The target is an acyl carrier protein from Alphaproteobacteria: MTTPLTDAETLRAWLKSYISAVLDLEADTVSTAVPFDSYGLDSVEAVIMAGVMEEEFSIRIDPTMVFEDPSIDGLVKALQGAGLVR

The starting binder is a nanobody (VHH): QVQLVESGGGLVQAGGSLRLSCAASGFAVSDAHSRWYRQAPGKEREWVAAINARRGTTYYADSVKGRFTISRDNAKNTVYLQMNSLKPEDTAVYYCNVIRLESNGLWYKYWGQGTQVTVSA

Computed backbone of the complex, before any changes:
Amino acid sequence: MTTPLTDAETLRAWLKSYISAVLDLEADTVSTAVPFDSYGLDSVEAVIMAGVMEEEFSIRIDPTMVFEDPSIDGLVKALQGAGLVR
Amino acid sequence: QVQLVESGGGLVQAGGSLRLSCAASGFAVSDAHSRWYRQAPGKEREWVAAINARRGTTYYADSVKGRFTISRDNAKNTVYLQMNSLKPEDTAVYYCNVIRLESNGLWYKYWGQGTQVTVSA
């Protein structure tokens, strides 16, 4: 009946694919450990990305989760801490 | 086969209005995250507005907020950009863009060919 939480590995792959498509980058050039702006994802696009995640995963994402540690790893860790990703 | 065709551009005096259309085929606009970008001569392409797939949440660049409205008509499979209070600095080629998650689990980005908007003083 209930859908299991998305695991962190799946979410990292999703984020790499999304960011790669939005920015016309090769997926292997999108590091999960570096800040979003290091490869050109600005704060507006990051907010839009969070909105896309909310729709795709049926979750709520506090904007502070995106900007506190603004990297793929930072966002995944914040979502894990909120109980939204396992 | 995904296709996006923009229309509705043209020449307009400052203070005027235009509505751009982006007619989509090969997918439903209700299943895609749609955006408008623009590129002025000698400048980099910049994001203007976005509308998310299911909820239809909208986002705007600060430079157009309060003047431009993105919307869509799912029955016509078309995304719109209503541009009011136009200024000469809005002169650009406007591009429709969609981002879709395909059945293979990967995101793909698609562009239209663009439509010219020219705002005279």
């Amino acid at each position: 009946m209930t859908t299991p939480l998305t695991d962190a590995e799946t979410l990292r792959a999703w984020l790499k694919s999304y960011i790669s498509a939005v920015l016309d980058l090769e997926a292997d050039t999108v590091s999960t450990a570096v800040p979003f702006d290091s490869y050109g994802l600005d704060s507006v696009e990051a907010v839009i990305m969070a909105g896309v995640m909310e729709e795709e995963f049926s979750i709520r994402i506090d904007p502070t989760m995106v900007f506190e540690d603004p990297s793929i790893d930072g966002l995944v860790k914040a979502l894990q801490g909120a109980g939204l990703v396992r | 086969q995904v296709q996006l065709v923009e229309s509705g551009g043209g020449l307009v005096q400052a203070g005027g209005s235009l509505r751009l259309s982006c007619a989509a085929s090969g997918f439903a606009v209700s299943d895609a995250h749609s955006r408008w970008y623009r590129q002025a001569p000698g400048k980099e392409r910049e994001w203007v507005a976005a509308i998310n797939a299911r909820r239809g949440t909208t986002y705007y660049a600060d430079s157009v907020k309060g003047r431009f409205t993105i919307s869509r008509d799912n029955a016509k499979n078309t995304v719109y950009l209503q541009m009011n209070s136009l200024k000469p600095e809005d002169t650009a080629v406007y591009y429709c863009n969609v981002i879709r998650l395909e059945s293979n689990g990967l995101w793909y980005k698609y562009w239209g060919q663009g439509t010219q908007v020219t705002v005279s003083a």

The site is mostly helical. On the target, W14, S17, Y18, A21 and V22 form one side, while V44, E45, V47, I48, G51, V52, E54, E55 and E56 form the other, with R60 in a loop nearby. Numbering runs sequentially along each chain and follows no antibody scheme.

All structures and binding changes here are computed, and none was measured at the bench. Each design is built on and compared with the reference, which begins as the starting nanobody and is replaced whenever a design beats it.

## Design 1: L106E

The predicted outcome of L106E is no real change in binding. In CDR3, L106 only grazes the target's S17, whereas glutamate accepts a hydrogen bond from it. That bond may be worth little because water can satisfy both partners just as well. The reference keeps leucine.

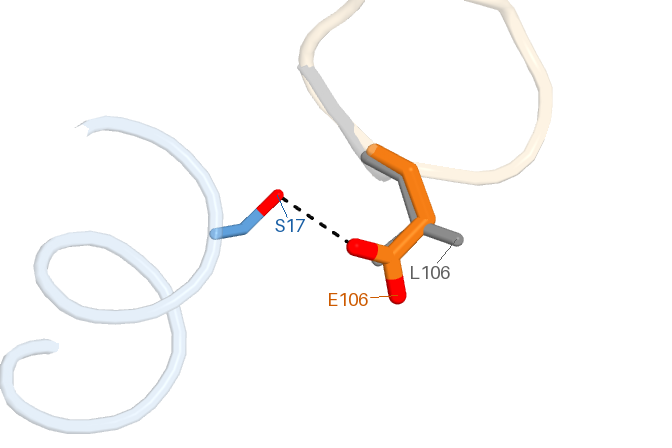
L106E beside the target's S17, with the old side chain in gray, the new one in orange and target residues in blue. Throughout, dashed lines are the polar contacts of just the one model drawn; some don't hold up in repeat predictions, and the text doesn't count them.

## Design 2: G56H

A quick look at G56H: it seems binding-neutral in the prediction. This CDR2 position sits at the fringe of the target's E55, and histidine makes no more contact than glycine does. There appears to be room for a ring but nothing for it to grip, and glycine stays.

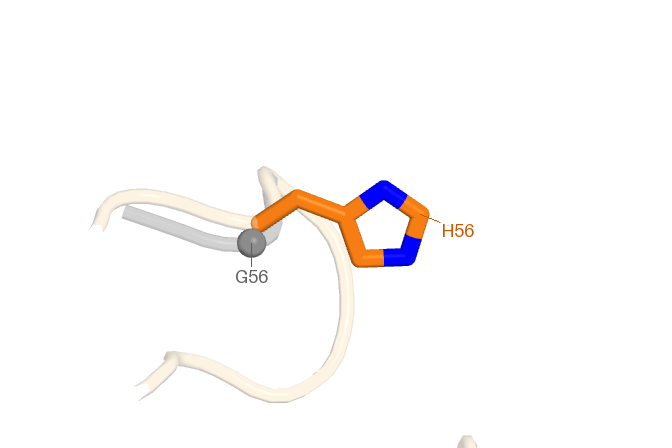
G56H, with no target residue near enough to be drawn.

## Design 3: W107Y

For this binder, W107Y is predicted to leave binding about the same. W107 in CDR3 lies against the target's W14, S17, Y18, V52 and E56, with a backbone hydrogen bond to S17. Tyrosine keeps the W14, S17 and Y18 contacts and adds a hydrogen bond to W14, but no longer reaches V52 or E56. The binder's I99 also loses contact with the target's Y18. Gains and losses may cancel, and the swap is dropped.

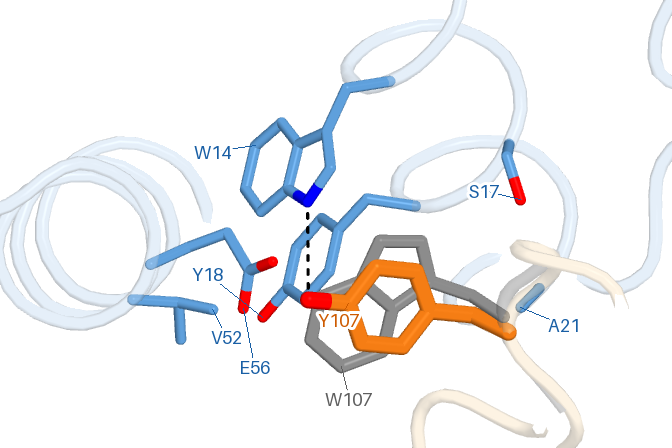
W107Y among target residues W14, S17, Y18, A21, V52 and E56.

## Design 4: K109S

What K109S does to predicted binding is strengthen it. K109 in CDR3 rests on the target's A21 and V22, hydrogen-bonds to the V22 backbone and forms a salt bridge with D24. Serine gives all that up and just brushes A21, while the binder's R35 loses its hydrogen bond to the target's Y18.

The contacts don't explain the gain, though pinning down a long, flexible lysine may cost more than its interactions return. This design becomes the reference.

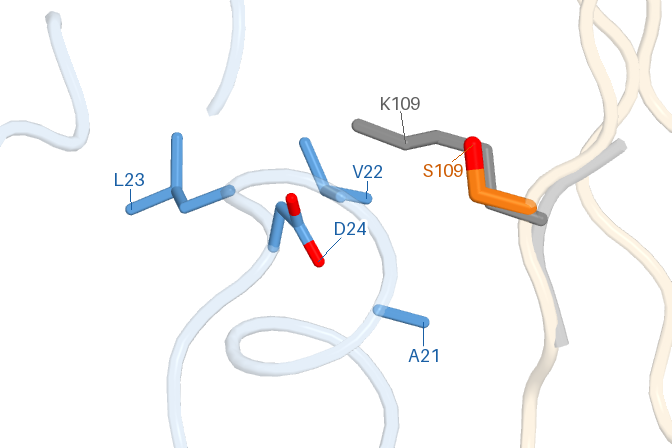
K109S next to target residues A21, V22, L23 and D24.

## Design 5: R55G

The computed outcome of R55G is a loss of binding. In the current reference, R55 of CDR2 forms a salt bridge with the target's E54 and lies along E55. Glycine retains only the backbone hydrogen bond to E55.

Elsewhere, the binder's R35 regains the target's Y18 and S109 settles against A21, but that is not enough. Losing the side-chain contact, or making the loop floppier, could account for the drop. Arginine stays.

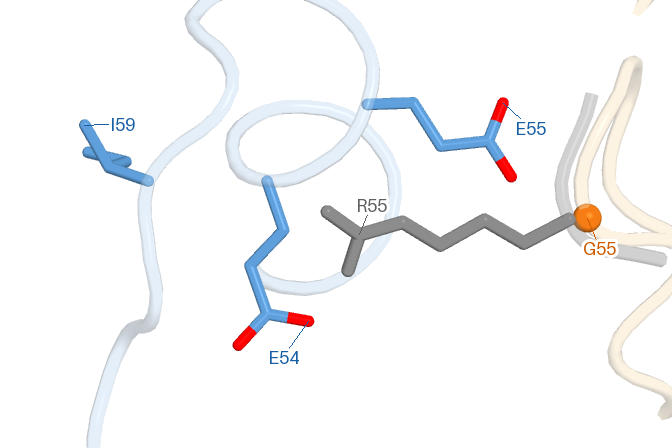
R55G near target residues E54, E55 and I59.

## Design 6: R35H

First read on R35H: it seems to hurt predicted binding badly. R35, assigned here to CDR1, touches the target's V22 and forms a salt bridge with E45. With histidine, the complex cannot be modelled reliably, so there are no new contacts to interpret. Histidine is shorter and mostly uncharged at neutral pH, which probably makes it a poor partner for E45. The reference is unchanged.

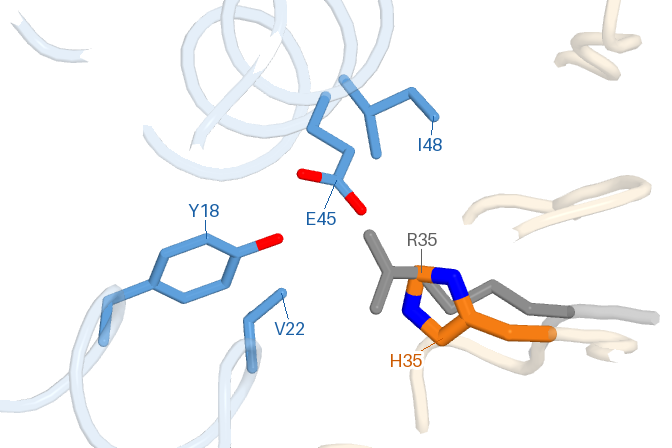
R35H with target residues Y18, V22, E45 and I48.

## Design 7: R35V

For this nanobody, R35V is expected to hinder binding severely. Again no trustworthy binding arrangement emerges. Valine is greasy, but it has neither the reach nor the charge that arginine brings to the target's V22 and E45. Together with histidine, it suggests that this position needs a long, positive side chain. R35 stays.

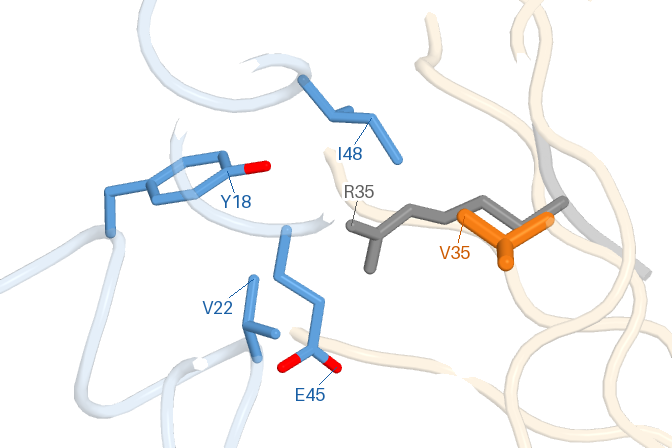
R35V with target residues Y18, V22, E45 and I48.

## Design 8: A53N

A53N is predicted to weaken binding. In the reference, A53 of CDR2 is only in glancing contact with the target's E55, while the asparagine version makes a backbone hydrogen bond to it. An added bond doesn't explain a loss, though the larger polar side chain may fit awkwardly in this turn. Alanine is retained.

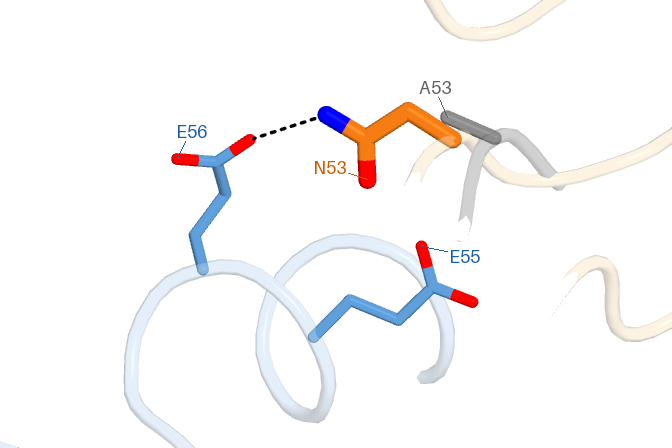
A53N beside the target's E55 and E56.

## Design 9: W107F

The modelled outcome of W107F is a gain in binding. Phenylalanine keeps the contacts with the target's W14, S17 and Y18, including the backbone hydrogen bond to S17, and lets go of V52 and E56. The binder's R35 recovers its hydrogen bond to the target's Y18.

Tyrosine sheds the same contacts without a gain, so smaller size can't be the whole story. A compact ring with no polar group may suit this aromatic patch best, and this time the binder's I99 keeps its hold on Y18. This is the new reference.

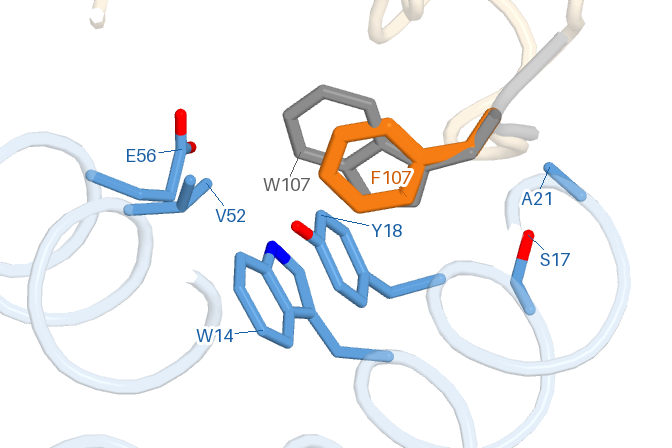
W107F among target residues W14, S17, Y18, A21, V52 and E56.

## Design 10: S109K

A quick check of S109K: it seems to hurt binding in the model. Serine's light touch on the target's A21 gives way to lysine's hydrogen bond to the V22 backbone and salt bridge with D24. Serine thus beats lysine with either tryptophan or phenylalanine at binder position 107, however attractive those bonds look. S109 stays.

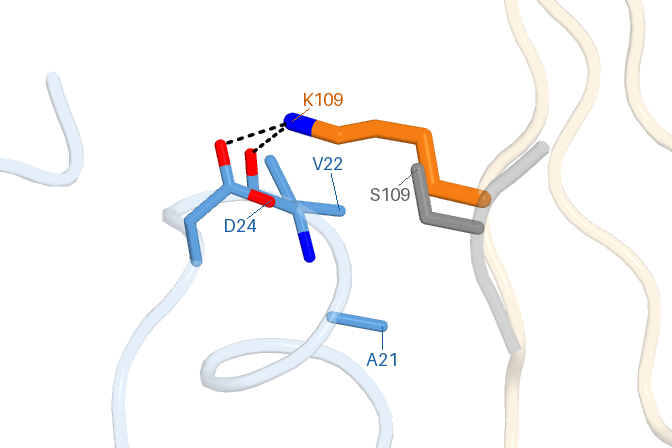
S109K next to target residues A21, V22 and D24.

## Design 11: L106E

On the updated reference, L106E is computed to be binding-neutral. Glutamate again turns a faint contact with the target's S17 into a hydrogen bond. Having phenylalanine next door apparently makes that bond no more valuable, and leucine remains.

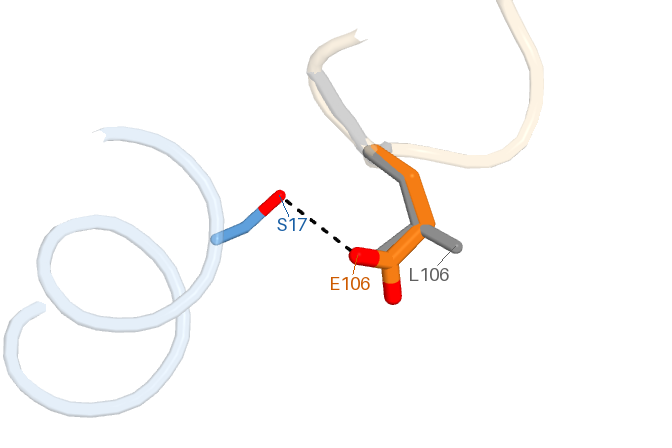
L106E beside the target's S17.

## Design 12: A53N/L101T/S109T

What A53N/L101T/S109T does to predicted binding is weaken it sharply. N53 hydrogen-bonds to the target's E56. In CDR3, shortening L101 to threonine removes most of its contact with E56, while T109 sits more snugly against A21 than serine does.

The neighbors shift too. The binder's H33 gains a hydrogen bond to the target's E56, and N52 engages E55 and the G51 backbone. Meanwhile, the binder's R55 loses its salt bridge with E54, and Y59 comes off I48. A53N is unfavorable alone in an earlier reference, but the blame here can't be divided. None of these swaps is kept.

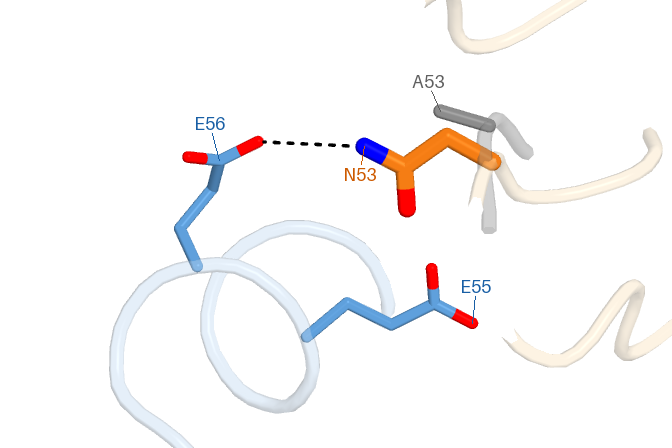
A53N, from the combined design, beside the target's E55 and E56.

## Design 13: R35Y

The predicted outcome of R35Y is a large loss of binding. Tyrosine preserves the hydrogen bond to the target's Y18 and leans on I48, but cannot form the salt bridge with E45. New contacts from the binder's A50, N52 and I99, to the target's I48, E55 and A21 respectively, don't compensate. Histidine, valine and tyrosine all lack arginine's full positive charge, which points to E45 as an anchor. R35 stays.

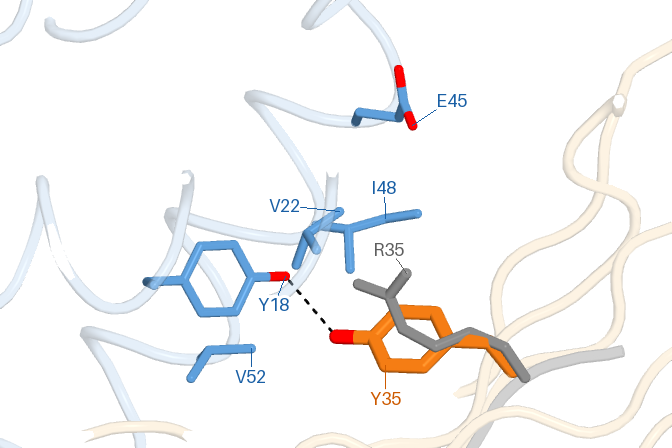
R35Y with target residues Y18, V22, E45, I48 and V52.

## Design 14: A53R

At a glance, A53R seems to hurt predicted binding. Where alanine skims the target's E55, arginine forms a salt bridge with E56. The binder's H33 also gains a hydrogen bond to E56, and N52 moves against E55.

These additions don't account for a drop. Since asparagine also loses here, the simplest inference is that position 53 prefers something small, even beside an acidic patch. The swap is discarded.

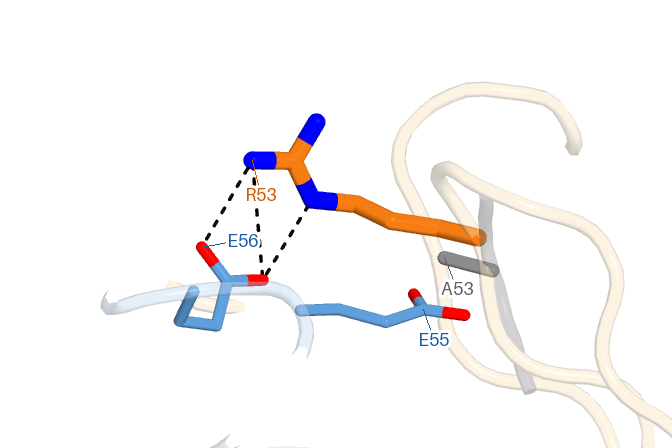
A53R beside the target's E55 and E56.

## Design 15: I99P

For this binder, I99P is predicted to hinder binding greatly. I99 in CDR3 nestles against the target's Y18 and V22, and proline keeps only V22. The binder's R35 also loses its salt bridge with E45, despite new contacts from H33 to the target's E55 and E56 and from A50 to I48. Proline covers less of the hydrophobic patch and may also distort the base of the loop. Isoleucine is retained.

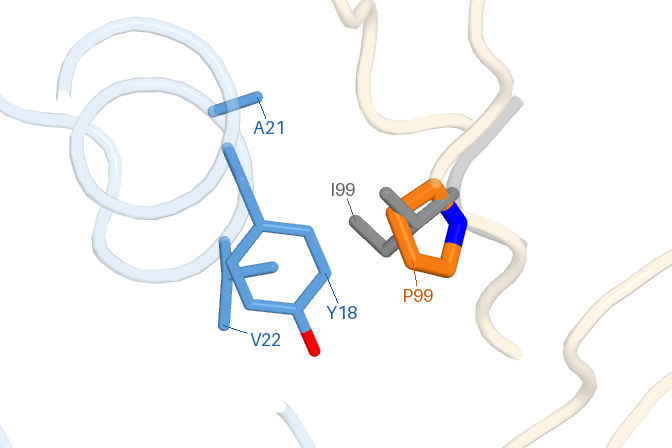
I99P facing target residues Y18, A21 and V22.

## Design 16: N52L/A53G/L106E

N52L/A53G/L106E is predicted to strengthen binding. In CDR2, N52 only skirts the target's I48, G51, V52 and E55, whereas leucine fits closely against I48, G51 and V52. G53 stays at the edge of E55, and E106 makes its usual hydrogen bond to S17.

The binder's H33 now lies against the target's E55 and E56 and hydrogen-bonds to E56. The binder's R35 and Y59 lose their contacts with Y18 and I48, respectively. Leucine is a natural match for that nonpolar helix face, and glycine may give the loop room to adjust, but neither is tested alone. All three swaps enter the reference.

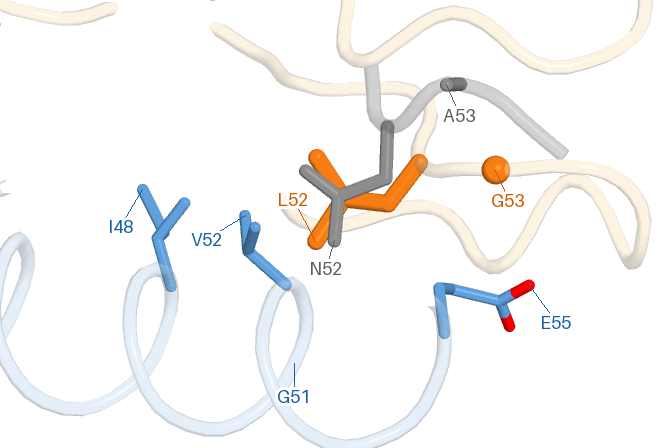
N52L/A53G against target residues I48, G51, V52 and E55.

## Design 17: I99K

The computed outcome of I99K is a steep loss of binding. Like proline, lysine holds on to the target's V22 but loses Y18. The binder's H33 loses its snug contact with E56, and framework residue Y37 loses a hydrogen bond to E45, although R35 regains Y18. Both replacements suggest that this patch needs isoleucine's nonpolar bulk, and lysine probably pays extra for bringing a charge into it. I99 stays.

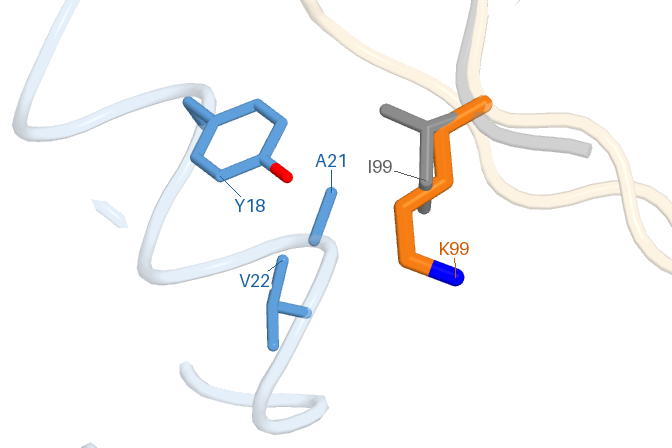
I99K facing target residues Y18, A21 and V22.

## Design 18: E106L

A quick pass on E106L: it seems binding-neutral in the model. Leucine gives up the hydrogen bond to the target's S17 and returns to marginal contact. This reversal suggests that the gain in design 16 comes from N52L, A53G or the pair. With no advantage to switching, the reference keeps glutamate.

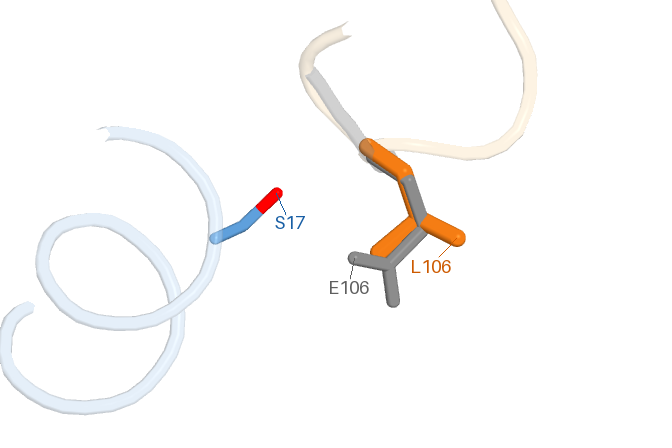
E106L beside the target's S17.

## Design 19: R55I

For this nanobody, R55I is predicted to make no real difference to binding. R55 now forms salt bridges with the target's E54 and E55, but also presses against the like-charged R60. Isoleucine drops both the attraction and the repulsion, while still lying against E55 and hydrogen-bonding to it through the backbone.

Nearby, the binder's L52 and R54 gain contact with the target's E55, H33 eases off E55 and E56, and L52 leaves I48. Given glycine's earlier loss, side-chain bulk may matter more here than charge. Arginine stays.

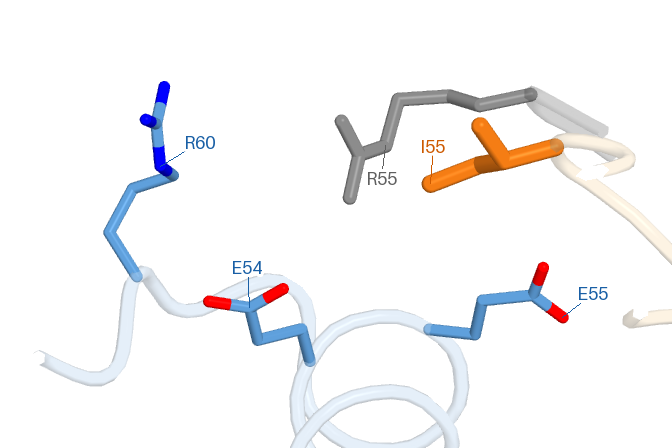
R55I near target residues E54, E55 and R60.

## What this target wants

The best design is design 16, carrying N52L/A53G/L106E/W107F/K109S: QVQLVESGGGLVQAGGSLRLSCAASGFAVSDAHSRWYRQAPGKEREWVAAILGRRGTTYYADSVKGRFTISRDNAKNTVYLQMNSLKPEDTAVYYCNVIRLESNGEFYSYWGQGTQVTVSA

It is predicted to bind far better than the starting nanobody, with a confidently modelled interface.

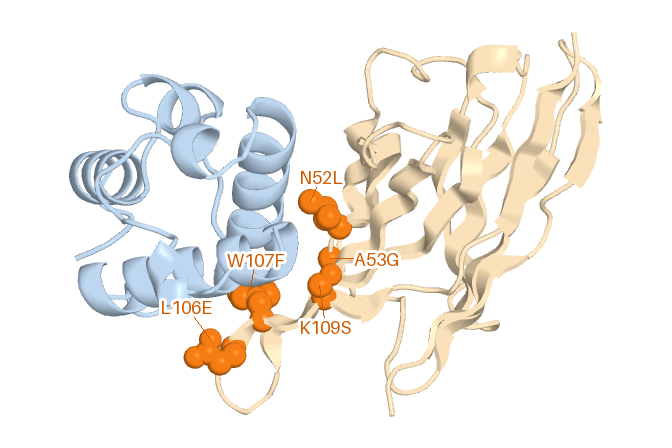
The final complex, with the target in pale blue, the binder in pale orange and side chains that differ from the start as orange spheres.

The predictions most strongly favor keeping the binder's R35, which pairs with the target's E45, and I99, which covers Y18 and V22. Every replacement tried at either position is very costly. At binder position 107, they favor phenylalanine over tryptophan or tyrosine against the target's W14, S17 and Y18.

In CDR2, they favor L52 on the target's I48, G51 and V52, together with G53. Position 55 appears to want a substantial side chain along the target's E55, and either arginine or isoleucine serves. The binder's H33, Y37, W47, R54 and Y59 complete the modelled interface but are never varied. Positions 56 and 106 tolerate the swaps tried.

The choices to avoid, going by the predictions, are asparagine or arginine at binder position 53, glycine at 55, and lysine in place of serine at 109. Extra hydrogen bonds and salt bridges at the rim repeatedly fail to improve predicted binding, so the favored recipe is well-fitted nonpolar side chains around the salt bridge to the target's E45.